# Mutations in a nanobody designed against the transcriptional repressor NrdR

Target sequence (NrdR): MKCPFCGAEETKVTDSRDSSEAFEIRRRRECEKCQKRFTTYERIESHPLVVIKKDGRREGFSVEKLMSGIVKSCQKREVSVEKMEEAGREIESSLRNEDKSEIPSGVIGELVAKKLKRLDKVAYIRFASIYKDFEDVTDFEREIKLIKR

Starting nanobody (VHH) sequence: EVQLVESGGGVVQPGRSLRLSCAASGFTNPFYIMHWVRQAPGKGLEWIGNIILRIFTKYNPSLKSLVTISRDDSTNTLYLQMNSLRAEDTAIYYCAKQDLANIGDPSSFNFDYWGKGTLVTVSS

A model of the two together, with the target as the first chain:
């Protein structure tokens, strides 16, 4: 694999491990030319995922929206960036490994809630209590403020 | 204050590779998206791709085979590796920072902070 920093054609794997759900291989690599290190993920080439909204609309799956929901739920909590990234990656891998190309938005919300429950109980409560749809982050923040009363 | 400084631009021959850097400073919040964007002479902005936090990358489909975005956590530096450069890759290249609270379509280019850009000229 080419180095993303200098374009050298040879990089070496210094560490490999399966993800916690074994759907991806996480590899730590080092460039033999510039000595910089980076992480790559190896997975089966995926089909497009379509999210079916509560109102029946369809849109493409958005990693940005997924990660925004996770990060906002964890605001002011002691959840590391690495753990949030791991949660997001595991959710994406789980969705892409199902034998379906269309996924209800509620299924994504349930997966996020499950991961947050393991990461931080307060983040889980914030998300589980009011999140109806992972693309509607603004409504999520408003509903959290109301619940904390 | 947020500062984004691109470097690594210059004149390069067609078919060669080039790595651009974006040194980022002035923020303590790790919750952001970094983007690479370019503007060819006489043309509008073209989104190249982004990286969310440290590991989630997404690319413009027309460019995904030619570019790689990465980040060095230890130096808070964003990279754009470009391969097999062509004359049409001549452009000013910008890095940009977007708060996760302000998510929108990248083609709107509504990012919170921009670098000043670095010029890449691909010329034989």
């Amino acid at each position: 694999m080419k180095c993303p920093f200098c374009g050298a054609e040879e990089t070496k794997v210094t560490d490999s491990r399966d993800s916690s759900e074994a759907f991806e291989i996480r590899r730590r690599r080092e460039c033999e030319k510039c000595q910089k290190r980076f992480t790559t993920y190896e997975r089966i080439e995926s089909h497009p995922l379509v999210v079916i909204k509560k109102d029946g609309r369809r849109e493409g799956f958005s990693v940005e929206k997924l990660m925004s929901g996770i990060v906002k739920s964890c605001q002011k909590r002691e959840v590391s960036v690495e753990k949030m990234e791991e949660a997001g990656r595991e959710i994406e891998s789980s969705l892409r490994n199902e034998d379906k190309s269309e996924i209800p938005s509620g299924v994504i919300g349930e997966l996020v809630a499950k991961k947050l429950k393991r990461l931080d109980k307060v983040a889980y409560i914030r998300f589980a209590s009011i999140y109806k749809d992972f693309e509607d982050v603004t409504d999520f923040e408003r509903e959290i403020k109301l619940i904390k009363r | 204050e947020v500062q984004l400084v691109e470097s690594g631009g210059g004149v390069v021959q067609p078919g060669r590779s080039l790595r651009l850097s974006c040194a980022a400073s002035g923020f303590t919040n790790p919750f952001y998206i970094m983007h690479w964007v370019r503007q060819a002479p006489g043309k509008g902005l073209e989104w190249i791709g982004n990286i969310i936090l440290r590991i989630f990358t997404k690319y413009n489909p027309s460019l995904k085979s030619l570019v790689t975005i990465s980040r060095d956590d230890s130096t808070n530096t964003l990279y754009l590796q470009m391969n097999s450069l062509r004359a049409e890759d001549t452009a000013i290249y910008y890095c940009a920072k977007q708060d996760l609270a302000n998510i929108g379509d990248p083609s709107s280019f509504n990012f919170d902070y921009w670098g000043k850009g670095t010029l890449v000229t691909v010329s034989s």

The site lies mainly on two helical stretches of NrdR. One carries Val63, Glu64, Lys65, Met67, Ser68, Val71 and Lys72, and the other Val81, Glu82, Met84, Glu85, Gly88 and Arg89, so the surface mixes hydrophobic and charged side chains. All three complementarity-determining regions (CDRs) of the starting nanobody meet this surface, while its framework touches target Pro4, Phe5 and Lys36.

All structures and binding effects are computed predictions, and experiments might show something different. Numbering is sequential along each chain and follows no antibody scheme. Every mutation is in the binder, and each mutant is built on, and compared with, the running best.

## 1. Ile103 to Val

Ile103, in CDR3, rests against target Glu64 and Ser68. With Val here, predicted binding is about as strong as in the starting design, which remains the running best. Val keeps the Glu64 contact but loses Ser68, suggesting that the extra carbon of Ile contributes little.

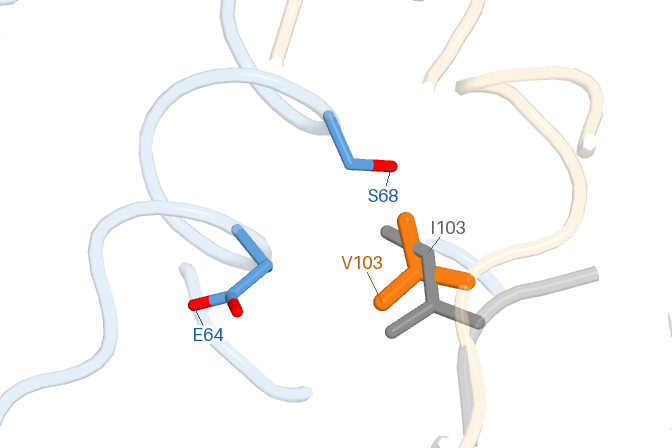
Ile103 to Val, with the old side chain in gray, the new one in orange, and target Glu64 and Ser68 in blue. Here and below, any dashes link polar atoms that lie close in one sampled model; some don't hold up in repeat predictions, and the text doesn't count them.

## 2. Ile33 to His

Ile33, in CDR1, only grazes target Glu64. Mutation to His is predicted to be detrimental to binding and is not kept. The mutant cannot be placed reliably on the target, and so faint an original contact does not explain the loss. Ile may help support the neighboring loops.

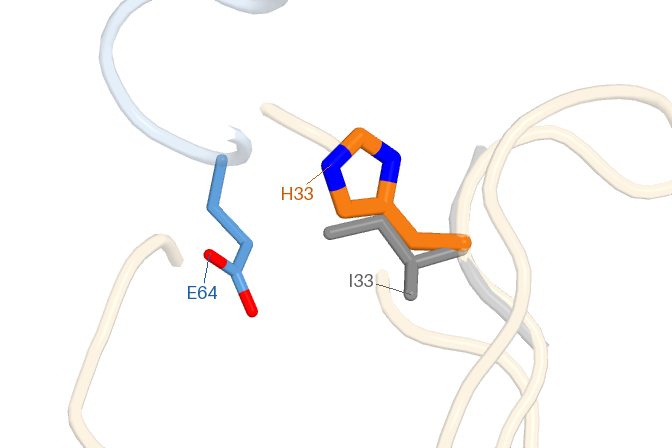
Ile33 to His beside target Glu64, with the mutant laid onto the earlier design's pose.

## 3. Ile103 to Pro

Pro replaces the CDR3 Ile that lies against target Glu64 and Ser68. The mutant gains predicted affinity and becomes the running best. Pro103 keeps both contacts and adds target Lys65, while the backbone of binder Ala101 gains a hydrogen bond to target Lys72. Since the similarly sized Val makes little difference, the benefit probably comes from the Pro ring holding the loop in a suitable shape.

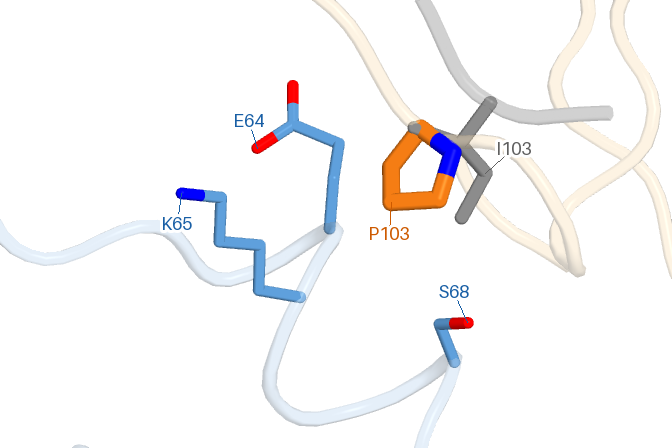
Ile103 to Pro, with target Glu64, Lys65 and Ser68.

## 4. Leu53 to Asp

Leu53, in CDR2, sits against target Glu85. In the Asp mutant, predicted binding is far weaker than in the running best, so Leu stays. No dependable binding geometry emerges. A likely reason is that Asp removes hydrophobic surface and brings a negative charge close to that of Glu85.

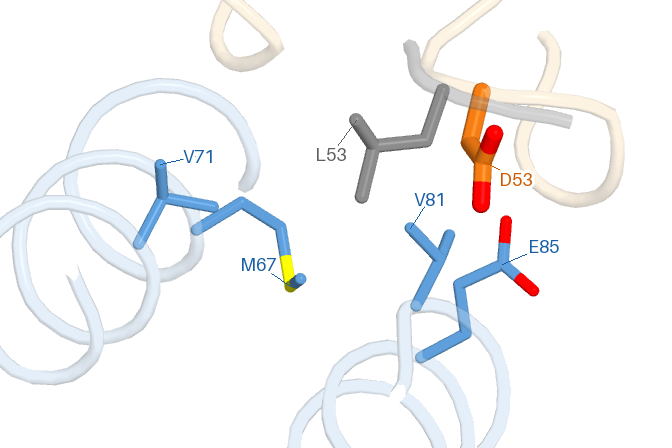
Leu53 to Asp, laid onto the earlier design's pose, with target Met67, Val71, Val81 and Glu85.

## 5. Phe56 to Lys and Pro103 to Tyr

Phe56, in CDR2, spans target Val63, Met67, Glu85, Gly88 and Arg89, while binder Pro103 touches target Glu64, Lys65 and Ser68. Together, the two mutations are predicted to be highly detrimental to binding, and neither is kept. The mutant's placement is uncertain. Losing an aromatic ring that bridges both helices could be responsible, as could losing the constraint on CDR3, but the effects cannot be separated.

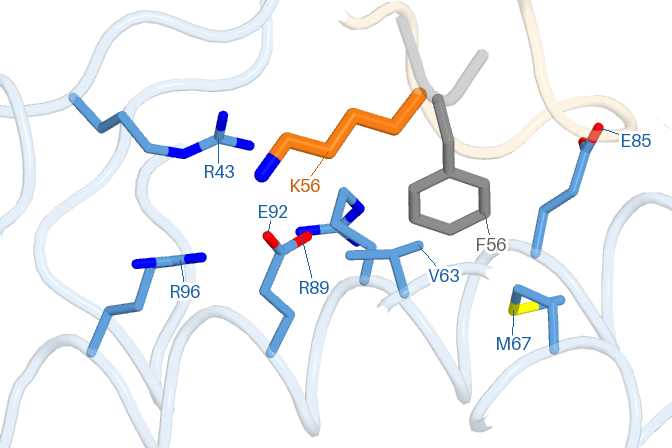
Phe56 to Lys, laid onto the earlier design's pose, with target Arg43, Val63, Met67, Glu85, Arg89, Glu92 and Arg96.

## 6. Asn50 to Arg and Ile52 to Tyr

In CDR2, Asn50 forms a hydrogen bond with target Glu64, and Ile52 contacts target Val63, Glu64 and Met67. The double mutant shows a large loss of predicted affinity and is set aside. It has no well-defined bound arrangement. Although Arg could in principle pair with Glu64, two larger side chains may crowd this spot, and either mutation could account for the loss.

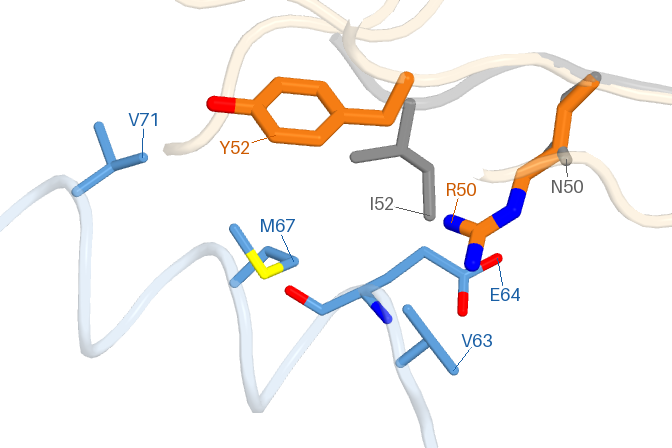
Asn50 to Arg and Ile52 to Tyr, laid onto the earlier design's pose, with target Val63, Glu64, Met67 and Val71.

## 7. Leu100 to Tyr

Leu100, in CDR3, nestles against target Met67, Ser68 and Val71, and its backbone forms a hydrogen bond with Ser68. With Tyr here, modelled binding is far weaker than in the running best, and Leu is retained. The new contacts cannot be assigned with confidence. The longer, rigid ring and its hydroxyl plausibly fit this largely nonpolar patch poorly.

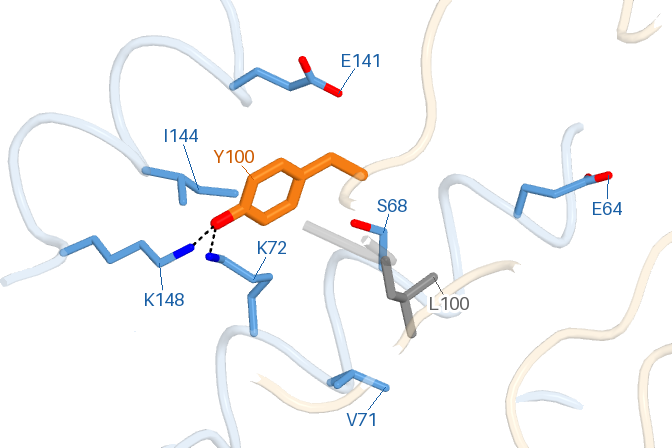
Leu100 to Tyr, with target Glu64, Ser68, Val71, Lys72, Glu141, Ile144 and Lys148.

## 8. Asn50 to Pro

Pro replaces the CDR2 Asn that is hydrogen-bonded to target Glu64. Applied to this binder, the mutation is predicted to be very harmful to binding, and it is dropped. No reliable model of the complex results. Pro cannot donate a hydrogen bond and may also distort the backbone at the base of the loop.

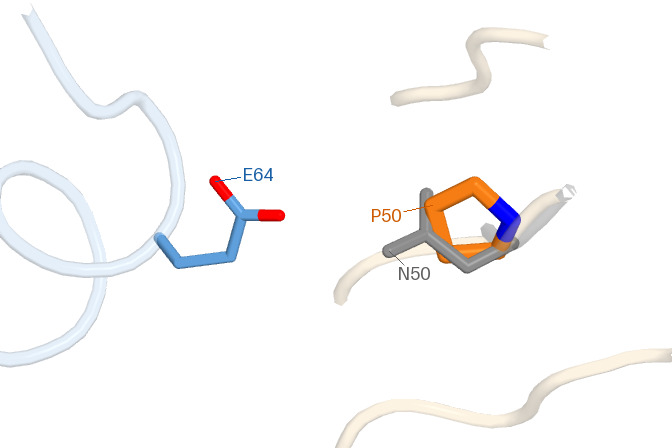
Asn50 to Pro beside target Glu64, with the mutant laid onto the earlier design's pose.

## 9. Lys58 to Arg and Ala101 to Leu

Lys58, in CDR2, forms a salt bridge with target Glu64 in the starting design but only brushes it in the running best. Ala101, in CDR3, touches target Lys72 and makes a backbone hydrogen bond to it. The double mutant gains predicted affinity, and both mutations are carried forward.

Arg58 forms a salt bridge with Glu64, while Leu101 keeps the Lys72 interactions and extends to target Val71 and Gln75. The longer reach of Arg and the added hydrophobic surface of Leu are both plausible contributors, but neither is tested alone.

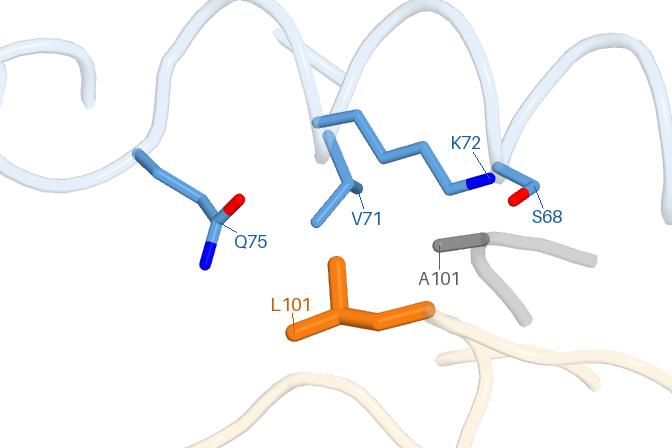
Ala101 to Leu, with target Ser68, Val71, Lys72 and Gln75.

## 10. Asn50 to Thr

Asn50, the CDR2 hydrogen-bond partner of target Glu64, is exchanged for another small polar residue. In the Thr mutant, predicted binding is far weaker than in the running best, so Asn stays. How the mutant would sit on the target is unclear. Thr is shorter and branched, and together with the Pro result this suggests that the position depends on the reach and geometry of the Asn amide.

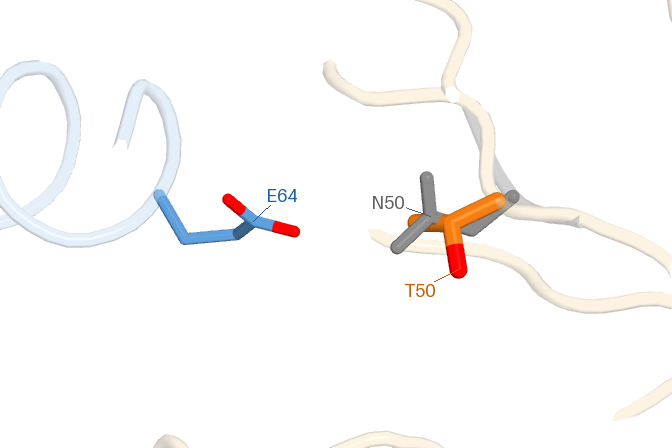
Asn50 to Thr beside target Glu64, with the mutant laid onto the earlier design's pose.

## 11. Leu53 to Arg

Arg replaces the CDR2 Leu that lies against target Glu85. The mutation is predicted to be strongly detrimental to binding and is not kept. Arg53 touches target Val81 and Glu85 and forms a salt bridge with the latter, but binder Arg54 loses both its packing against Glu85 and its backbone hydrogen bond to it. The new charge pair thus seems to cost more than it brings. As Asp also fares badly, this position appears to prefer an uncharged, hydrophobic side chain.

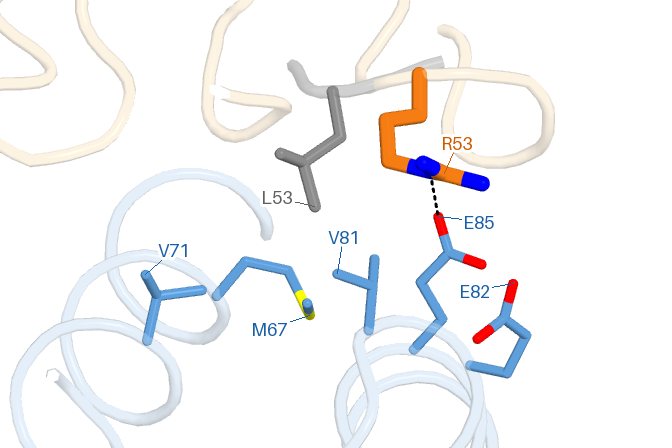
Leu53 to Arg, with target Met67, Val71, Val81, Glu82 and Glu85.

## 12. Tyr59 to His

Tyr59, in CDR2, makes no persistent contact with the target. The His mutant roughly matches the running best in predicted affinity and does not replace it. His59 also makes no lasting contact, which probably explains the lack of effect.

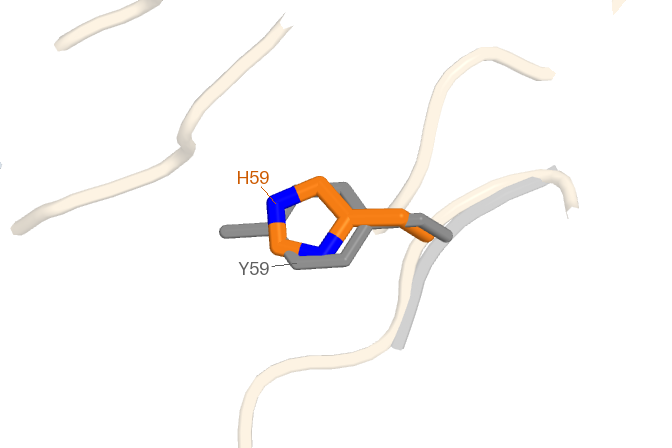
Tyr59 to His, with the old binder laid onto the new pose and no target residue close enough to draw.

## 13. Arg54 to Gly

Arg54, in CDR2, engages target Glu85 through packing, a salt bridge and a backbone hydrogen bond. In the Gly mutant, computed binding is weaker than in the running best, and Arg is retained. The binder adopts a different pose, in which Gly54 makes only a glancing contact with target Arg126. Loss of the charge pair, perhaps with added backbone flexibility, may release the loop from Glu85.

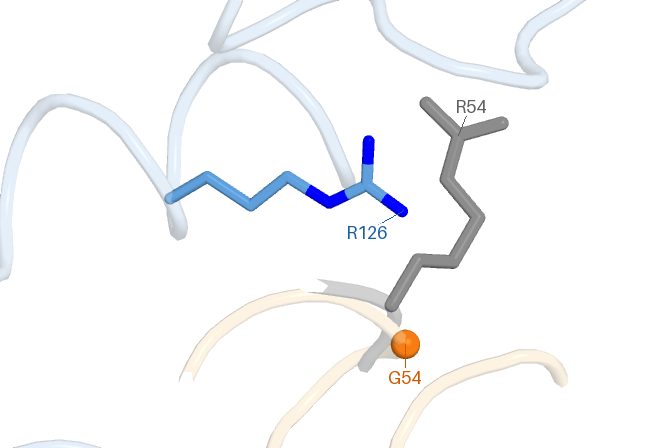
Arg54 to Gly near target Arg126, with the old binder laid onto the new pose.

## 14. Tyr59 to Met

Flexible Met replaces the aromatic Tyr59 of CDR2, which has no regular partner on the target. The mutation is predicted to be about neutral for binding, and the running best is unchanged. Met59 finds no partner either, so the ring appears dispensable for the interface.

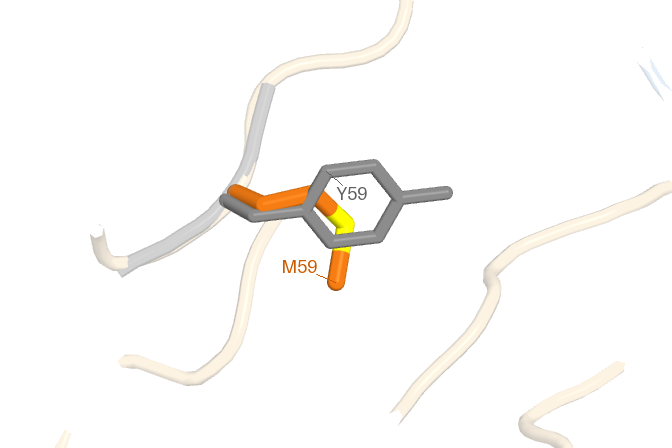
Tyr59 to Met, with the old binder laid onto the new pose and no target residue near enough to show.

## 15. Tyr59 to Asp

Asp puts a negative charge in place of Tyr59, which lies outside the steady contacts of CDR2. Predicted affinity is about level with the running best, which keeps Tyr. Asp59 likewise stays out of steady contact and is presumably too far from the target's acidic residues for its charge to matter.

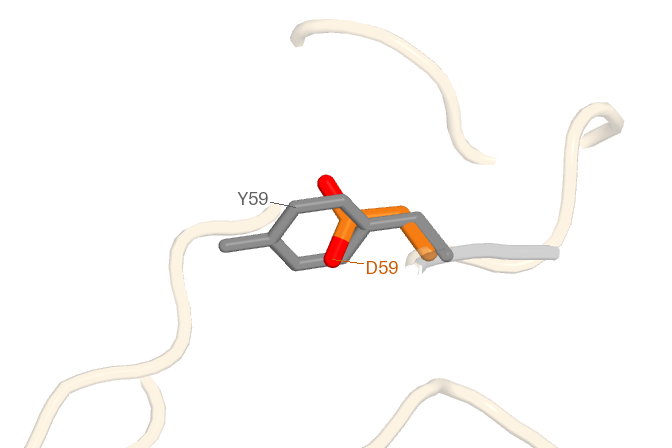
Tyr59 to Asp, with the old binder laid onto the new pose and no target residue within drawing range.

## 16. Ile52 to Ala

Ile52, in CDR2, lies against target Val63, Glu64 and Met67. In the Ala mutant, predicted binding is stronger, making it the new running best. Ala52 itself scarcely reaches Glu64. Elsewhere, binder Phe31 gains contact with target Val81 and binder Pro103 regains a lapsed contact with target Lys65, while binder Leu101 loses target Gln75.

Removing bulk may let the surrounding loops settle more favorably on the helices. This would fit the loss in the mutant carrying Tyr52, although that mutant also changes Asn50.

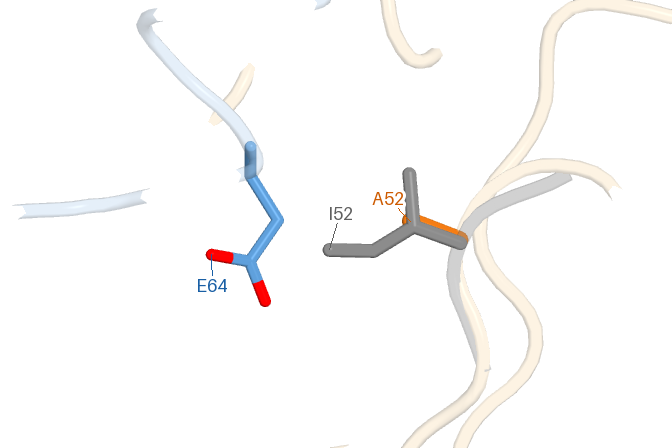
Ile52 to Ala beside target Glu64, with the old binder laid onto the new pose.

## 17. Phe31 to Tyr

Phe31, in CDR1, covers a hydrophobic patch formed by target Val71, Val81 and Met84. Mutation to Tyr is predicted to be essentially neutral for binding, so Phe stays. Tyr31 touches the same residues, suggesting that the ring does the work and the hydroxyl is simply tolerated.

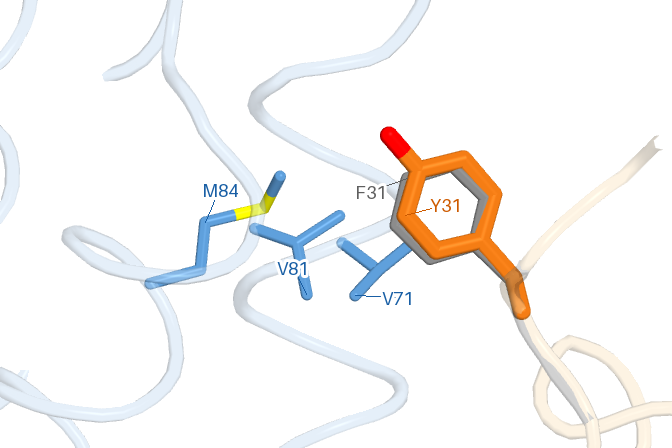
Phe31 to Tyr among target Val71, Val81 and Met84, with the old binder laid onto the new pose.

## 18. Arg58 to Tyr

Arg58, in CDR2, forms a salt bridge with target Glu64. The Tyr mutant shows a large loss of predicted affinity and is not adopted. Tyr58 hardly meets Glu64, and a salt bridge gained between binder framework Asp72 and target Lys36 does not compensate. The likely cause is the loss of a positive partner for Glu64.

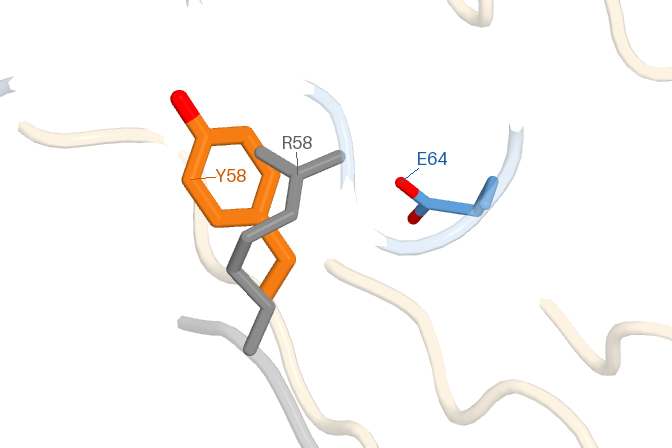
Arg58 to Tyr, with target Glu64.

## The final design

The overall best is mutant 16, which carries Ile52 to Ala, Lys58 to Arg, Ala101 to Leu and Ile103 to Pro. Its predicted binding is far better than that of the starting design. Its interface is modelled with confidence and is made by the three CDRs, without the initial framework contacts.

Final sequence: EVQLVESGGGVVQPGRSLRLSCAASGFTNPFYIMHWVRQAPGKGLEWIGNIALRIFTRYNPSLKSLVTISRDDSTNTLYLQMNSLRAEDTAIYYCAKQDLLNPGDPSSFNFDYWGKGTLVTVSS

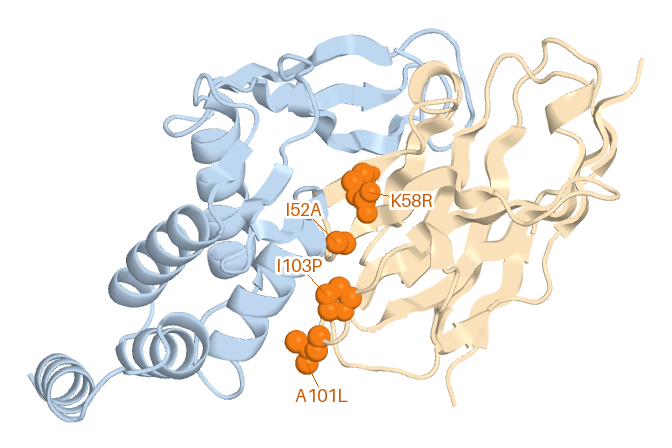
The whole final complex, with the target in pale blue, the binder in pale orange, and the side chains that differ from the start as orange spheres.

## What NrdR wants from a binder

The predictions favor well-placed polar partners for two target glutamates. Glu64 is met by the amide of binder Asn50 and the positive charge of Arg58, and Glu85 by the side chain and backbone of binder Arg54, which also pairs with target Glu82 in the final design.

Around these anchors, the favored side chains are hydrophobic. Binder position 31 takes Phe or Tyr over target Val71, Val81 and Met84, and Leu is preferred at binder positions 53 and 100. Binder Phe56 bridges the helices and Leu101 adds packing, though neither contribution is isolated. The predictions also favor a small residue at binder position 52 and Pro at 103, in a CDR3 whose backbone forms hydrogen bonds with target Ser68 and Lys72. Binder position 59 tolerates varied chemistry but offers no gain.

The binder changes that the predictions disfavor are a charge of either sign at 53, Tyr at 58 or 100, His at 33, Gly at 54, and replacement of Asn50. An added contact is worth judging by what happens to its neighbors: on this surface, a new salt bridge can accompany weaker predicted binding, and a trimmed side chain can strengthen it.